Interviewer: What surface does the binder cover on the target, the UPF0235 protein RAS1_40680 from Planctomycetota?

Target sequence: MTLDCLQLTESPAGVEFQIKVVPGASRDRVAGVLGTALKIAVSAPPEAGKANAAIIELLAARLAVRRKDVEIVSGHTQARKRIRVAGVSAVEVRQRLRQSDG

Starting minibinder, 67 residues: SEEEERALFGPPGTPAHRTMLWQQEFYNDRREERNEPPLSRSEFAELMGRLFREGEIDNLADWLIEQ

Predicted complex (target, then binder):
């Protein structure tokens, strides 16, 4: 997975990046990069926070952080969202996103 | 047509309709990366209907994420 174009912003609060979400997929997964954003598929529909909860679960597991460490900071009702992850560096985020897991 | 759109994507305000809107947004972001104009809702609906009719896709989201 090529992550060269993925834009990560590091701050004292953690690492921020954009995601672009496709709901209705057969399974949840991180699927690479689109532009400067991370592509994410989720099976959950975009209703009653279901898609957002699935995104938080997926990213927490992939980045080896707790769910409370993952925050959607903007775009709660849109496919394009901004994410903040506490407790990790940009280097760690890139490393963990590059790891293959099924 | 408007009737075909509603049949494929459901009435406005439903979960199915919201799913389609996010999927359209995603696809148009991909088109922007390719310097292609965005598809309108009716154009997107027509493309998706054609893909299903021609047997090219079983799940639109799975197809979209790979584009």
């Amino acid at each position: 997975m090529t992550l060269d174009c993925l834009q990560l912003t590091e701050s004292p609060a953690g690492v921020e990046f954009q995601i672009k979400v496709v709901p209705g997929a057969s399974r949840d997964r991180v699927a690479g990069v689109l532009g400067t954003a991370l592509k994410i598929a989720v099976s959950a529909p975009p209703e009653a926070g279901k898609a957002n909860a699935a995104i938080i679960e997926l990213l927490a597991a992939r980045l080896a952080v707790r769910r409370k460490d993952v925050e959607i900071v903007s775009g709660h009702t849109q496919a394009r969202k901004r994410i903040r992850v506490a407790g990790v560096s940009a280097v760690e985020v890139r490393q963990r996103l590059r790891q293959s897991d099924g | 047509s408007e009737e075909e759109e509603r049949a494929l994507f459901g009435p406005p305000g439903t979960p199915a309709h919201r799913t389609m809107l996010w999927q359209q947004e995603f696809y148009n972001d991909r088109r922007e990366e390719r310097n292609e104009p965005p598809l309108s809702r009716s154009e997107f609906a027509e493309l998706m209907g054609r893909l299903f009719r021609e047997g090219e896709i079983d799940n639109l989201a799975d197809w979209l994420i790979e584009q």

Designer: It covers several strands and their adjoining loops. Binder helix 2 runs from target P46 past P23 to K20, R80 and L34, while helix 4 meets target V22, S26 and R29. All structures and binding outcomes here are computed predictions, not measurements.

Interviewer: The first step is Q23→H/R30→F, in helix 2. What happens?

Designer: Binder Q23 hydrogen-bonds to the backbone of target P23, and R30 rests against target L34. Predicted binding is improved, and both mutations are kept. H23 and F30 make the same contacts. A phenyl ring plausibly suits leucine better than a charged side chain does, though either mutation could be responsible.

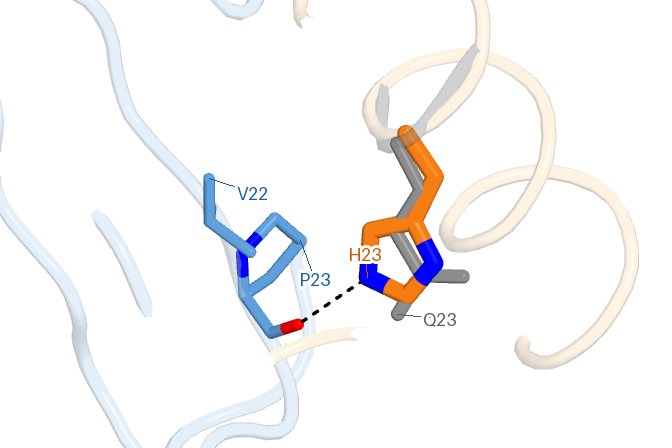
Q23→H beside target V22 and P23, with the old side chain gray, the new one orange and target residues blue. Throughout, dashed lines are the polar contacts of just the one model drawn; a bond that most other predictions lack is treated as absent in the text.

Interviewer: What about R18→K/I65→F?

Designer: Binder R18 touches target P46 and E47, while I65, in helix 4, nestles among target V22, A31, K39 and A41. Predicted binding is reduced relative to the best design so far, so neither stays. K18 only grazes its partners, and F65 leaves target V22 while reaching R29 and I40. The ring may fit this spot less well than isoleucine.

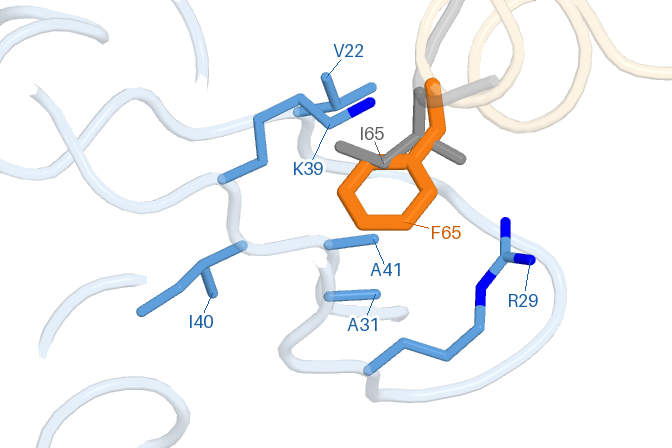
I65→F among target V22, R29, A31, K39, I40 and A41.

Interviewer: And H23→Y/F30→Y?

Designer: Binder H23 contacts target P23, and F30 contacts target L34. The pair reduces predicted binding and is dropped. Both tyrosines keep those partners and Y23 adds target V22, but binder R18 and T19 lose target P46, and E25 loses a hydrogen bond to target R80. The helix may shift to accommodate the extra bulk.

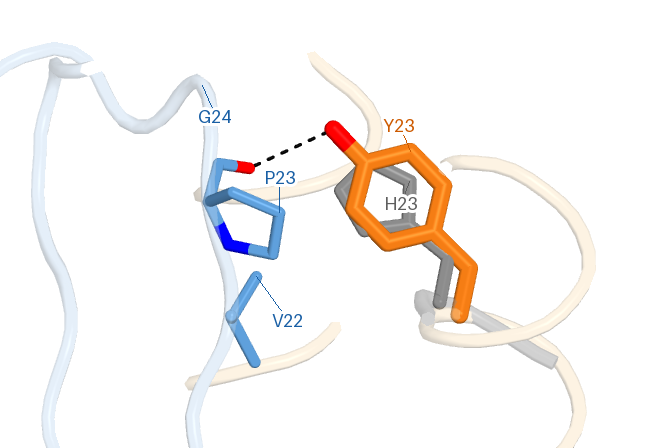
H23→Y near target V22, P23 and G24.

Interviewer: How does E25→N/F26→N fare?

Designer: In helix 2, E25 hydrogen-bonds to the backbone of target A79 and R80, and F26 lies against target K20, V22, L34 and K39. Predicted binding is greatly reduced, and both are discarded. N25 makes no lasting contact. N26 hydrogen-bonds to target K20 and V21, which probably cannot replace the ring's broad nonpolar packing.

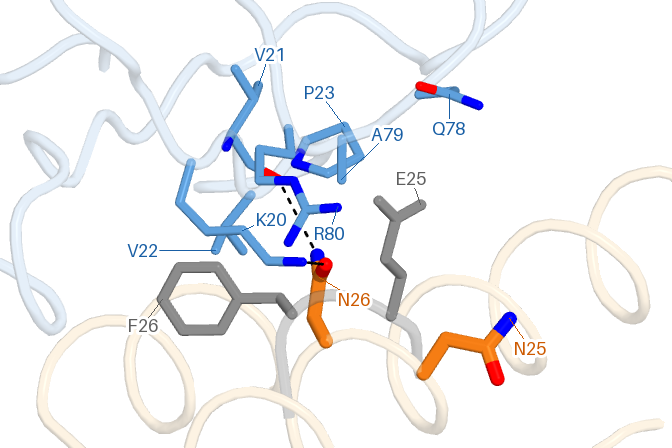
E25→N/F26→N with target K20, V21, V22, A79 and R80.

Interviewer: What comes of R18→Q/F26→R?

Designer: Binder R18 borders target P46 and E47, and F26 sits between target K20 and K39. Here predicted binding is sharply reduced, so the pair is rejected. No reliable bound arrangement emerges, leaving repulsion between arginine and those lysines only a guess.

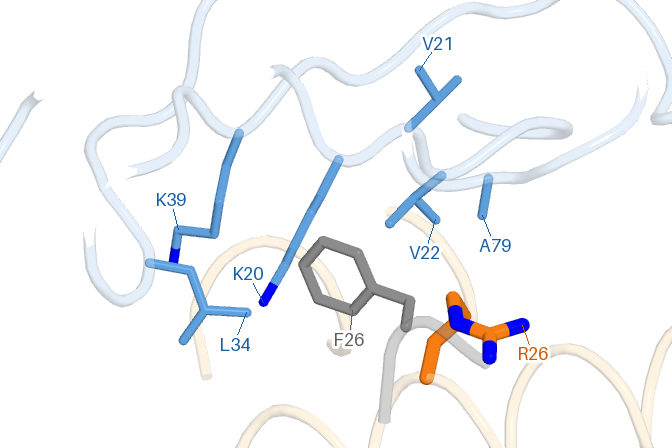
F26→R near target K20, V22, L34 and K39.

Interviewer: Take E3→A/L21→E/H23→S.

Designer: Binder E3, in helix 1, and L21, in helix 2, have no steady target partner, whereas H23 holds target P23. Predicted binding is essentially unchanged, and the mutations are not adopted. S23 loses contact, but binder T19 picks up target P23, perhaps compensating. The histidine's hydrogen bond appears dispensable here.

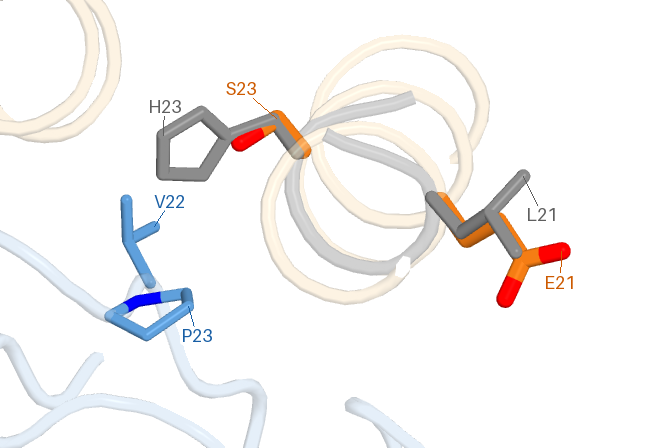
H23→S and L21→E with target V22 and P23.

Interviewer: What does R18→A/F26→M do?

Designer: Binder R18 meets target P46 and E47, and F26 spans target K20, V22, L34 and K39. With predicted binding reduced, neither is retained. A18 keeps only target P46, while M26 gains target V21 but gives up L34 and K39. A flexible chain seems to cover this patch less fully than a ring.

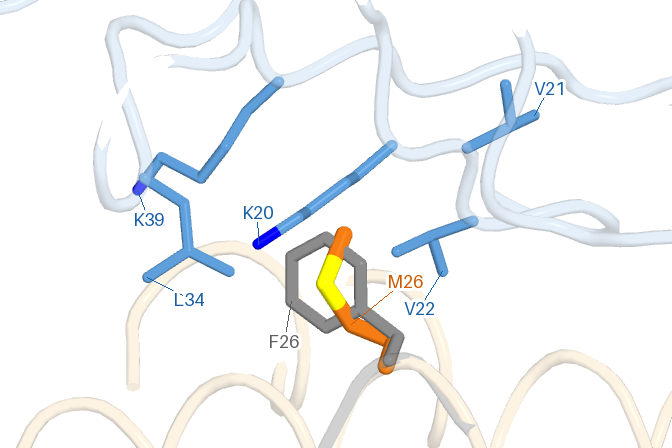
F26→M beside target K20, V21, V22, L34 and K39.

Interviewer: And R18→I/L47→E?

Designer: Binder R18 again starts against target P46 and E47, while L47, in helix 3, is off the interface. This step improves predicted binding, giving a new best design so far. I18 touches only target P46, and the new glutamate has no steady partner. Isoleucine may suit proline's nonpolar ring, but its effect is not isolated.

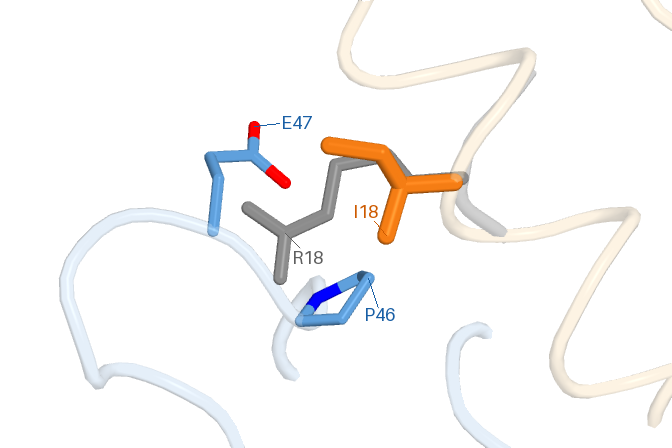
R18→I next to target P46 and E47.

Interviewer: What happens with W22→F/E25→H/D29→S, all in helix 2?

Designer: Binder W22 lodges among target residues including P23, P46, A51 and K81, hydrogen-bonding to the T77 backbone. Binder E25 and D29 form salt bridges with target R80, and D29 also with K20. Predicted binding is reduced, and all three revert. F22 reaches less of the pocket and cannot donate that hydrogen bond, while H25 and S29 lose the salt bridges. Any of these losses could matter.

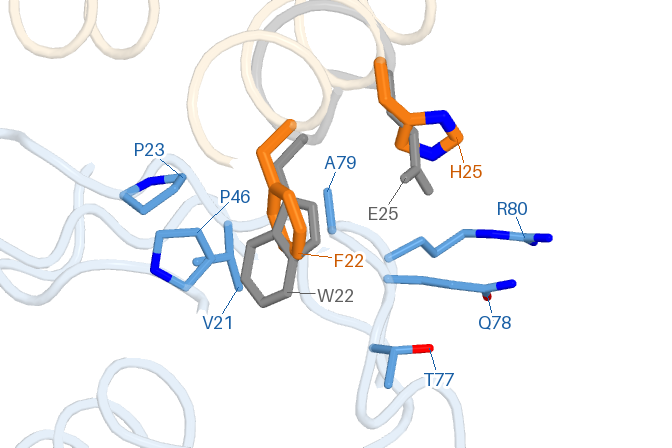
W22→F and E25→H with target P23, P46, T77, A79 and R80.

Interviewer: How about A16→Q/L21→R/F52→L?

Designer: Binder A16 and L21, in helix 2, and F52, in helix 3, make no steady contact with the target. Predicted binding is improved, and all three carry forward. Their replacements also stay off the interface, so the contacts do not explain the gain.

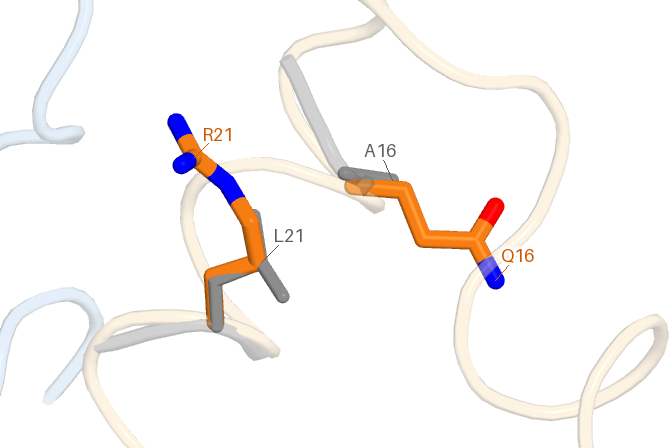
L21→R and A16→Q, with no target residue close enough to draw.

Interviewer: And E32→A/S42→R?

Designer: Binder E32, in helix 2, and S42, in helix 3, both lack target partners. The step leaves predicted binding about unchanged and is not kept. Neither new side chain engages the target, which may be why little happens.

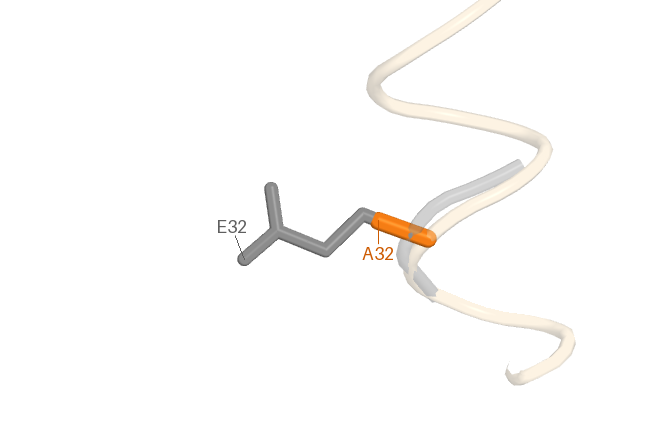
E32→A, with no target residue within drawing range.

Interviewer: What follows from F26→Y/E66→D?

Designer: Binder F26 covers the patch around target V22 and L34, and E66, in helix 4, forms a salt bridge with target R29. Predicted binding is practically unchanged, so the best design so far stands. Y26 keeps the packing and D66 the salt bridge, suggesting that the ring and the charge are what count.

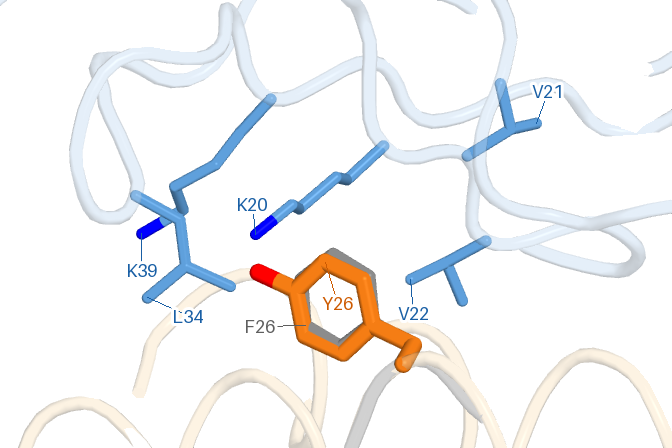
F26→Y among target K20, V22, L34 and K39.

Interviewer: And F26→Y/E66→I?

Designer: The starting contacts are the same, binder F26 on its patch and E66 paired with target R29. Predicted binding is greatly reduced, and the pair is dropped. The binder's placement is too uncertain to read contacts. Only position 66 differs from the previous variant, which points to the lost negative charge, at least alongside Y26.

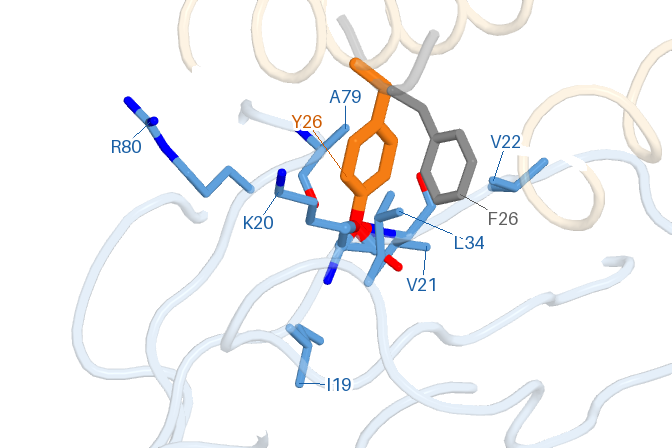
F26→Y with target K20, V22, L34, A79 and R80.

Interviewer: Where does D29→Q/A61→G lead?

Designer: Binder D29 bridges target K20 and R80, and A61, in helix 4, sits against the target loop at G24 and A25. Predicted binding is reduced, so neither stays. Q29 hydrogen-bonds to target K20 but forms no salt bridge, and G61 merely brushes the loop. Lost charge pairing, lost packing or glycine's tendency to loosen helices could each contribute.

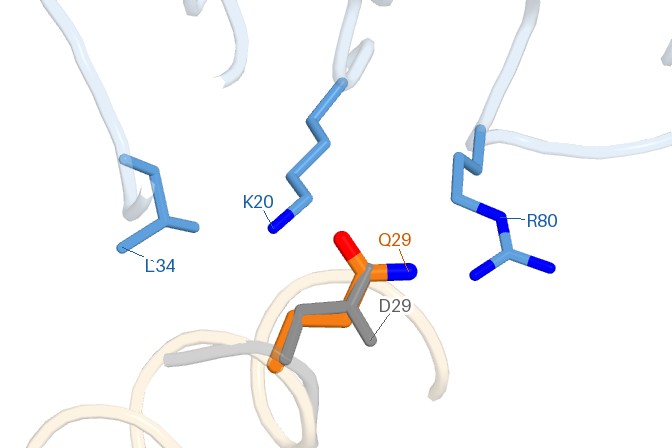
D29→Q near target K20, L34 and R80.

Interviewer: Consider I18→Q/E25→L/F26→N.

Designer: Binder I18 touches target P46, E25 grips target A79 and R80, and F26 covers the target's V22 patch. The combination strongly reduces predicted binding and is discarded. Q18 keeps its contact, but L25 only leans on target R80, and N26 just hydrogen-bonds to the target V21 backbone. Binder W22 also loses its bond to target T77, suggesting that its neighbours help seat it.

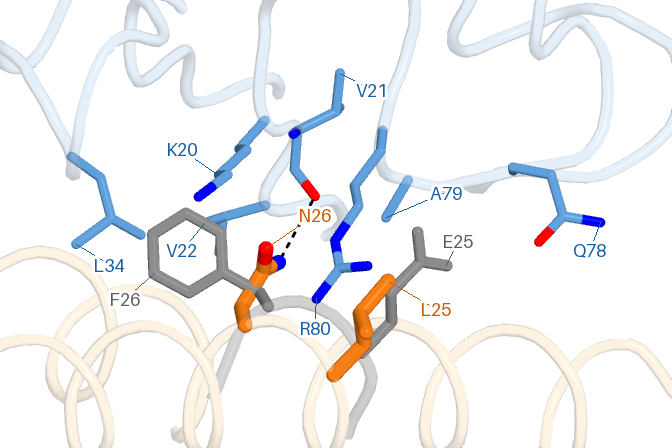
F26→N and E25→L with target K20, V21, V22, A79 and R80.

Interviewer: What about A61→V/L64→H, in helix 4?

Designer: Binder A61 abuts target G24 and A25, and L64 touches target V22. Predicted binding is much reduced, and both revert. The replacements keep those partners, and H64 adds a backbone hydrogen bond to target K39, but binder D62 loses its hydrogen bonds to target S26. Valine's bulk or histidine's polarity may displace the helix.

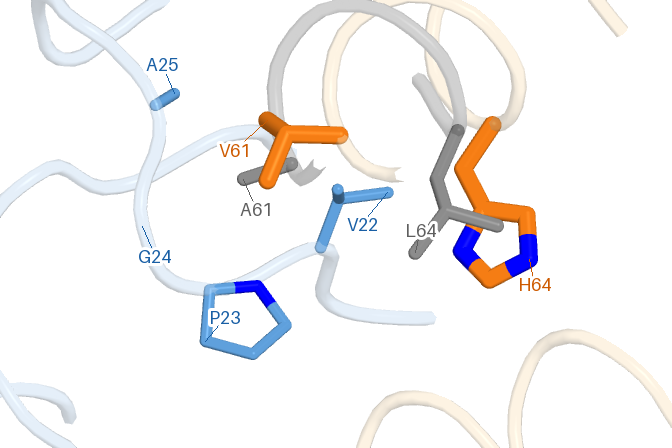
A61→V/L64→H beside target V22, P23, G24 and A25.

Interviewer: How does H23→Y/F26→Y turn out?

Designer: Binder H23 bonds to target P23, and F26 lies across the target's V22 patch. Predicted binding comes out roughly unchanged, and neither is adopted. Both tyrosines preserve the contacts, with Y23 adding target V22. Its tolerance here hints that F30→Y contributed to the earlier reduction, although the surrounding sequence differs.

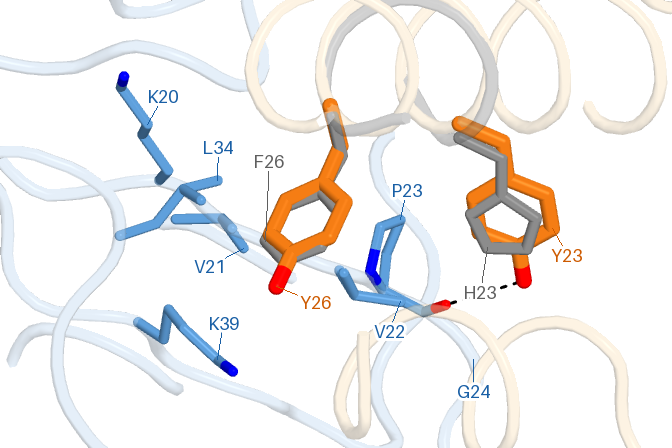
H23→Y/F26→Y with target K20, V22, P23, L34 and K39.

Interviewer: And T19→I/F26→W/L64→I?

Designer: Binder T19, in helix 2, touches target P46, while F26 and L64 share target V22. Predicted binding is heavily reduced, so the set is rejected. I19 and W26 keep their partners, but I64 scarcely reaches target V22, and binder I65 loses target I40. The larger ring or the altered branching may disturb packing, though no single mutation can be blamed.

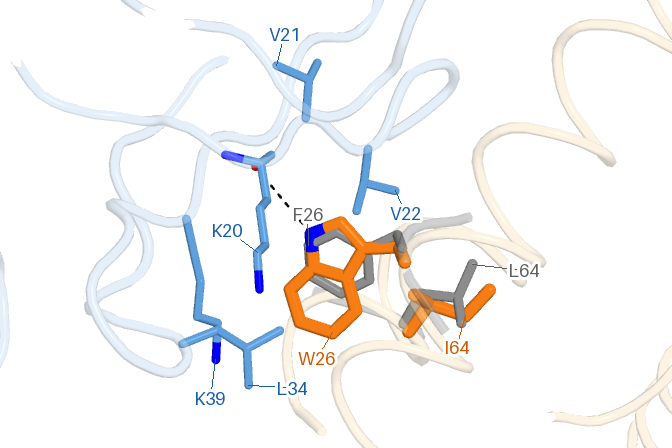
F26→W and L64→I near target K20, V22, L34 and K39.

Interviewer: Which design is best overall?

Designer: The one carrying A16→Q/R18→I/L21→R/Q23→H/R30→F/L47→E/F52→L. Its predicted binding is greatly improved over the start, and its interface is modelled with confidence.

Final sequence: SEEEERALFGPPGTPQHITMRWHQEFYNDFREERNEPPLSRSEFAEEMGRLLREGEIDNLADWLIEQ

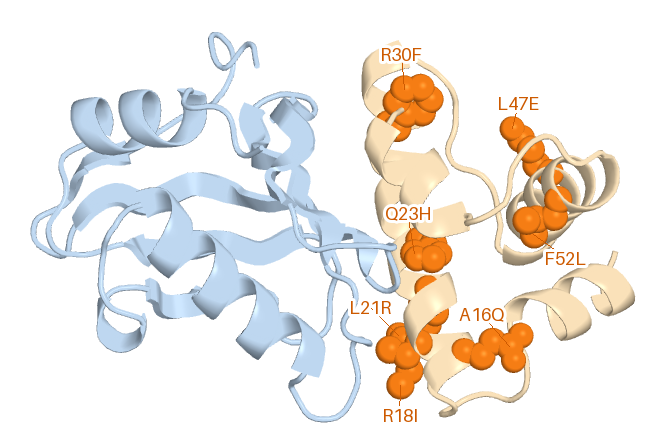
The whole final complex, with the target pale blue, the binder pale orange and side chains that differ from the start as orange spheres.

Interviewer: So what does this target want from a binder?

Designer: Because the mutations come in groups, individual preferences are inferences. On helix 2, the predictions favor tryptophan at 22 for the pocket by target T77, and phenylalanine or tyrosine at 26 over target V22 and L34. They favor acids at 25 and 29, facing the target's basic K20 and R80 patch. Nonpolar I18 and F30 appear to suit target P46 and L34, while binder position 23 is more permissive.

On helix 4, they favor alanine at 61, D62 bonded to target S26, aliphatic L64 and I65 around target V22, and either acid at 66 for target R29. They weigh against removing those negative charges, replacing the ring at 26 with asparagine or arginine, and adding bulk at 61 or 65.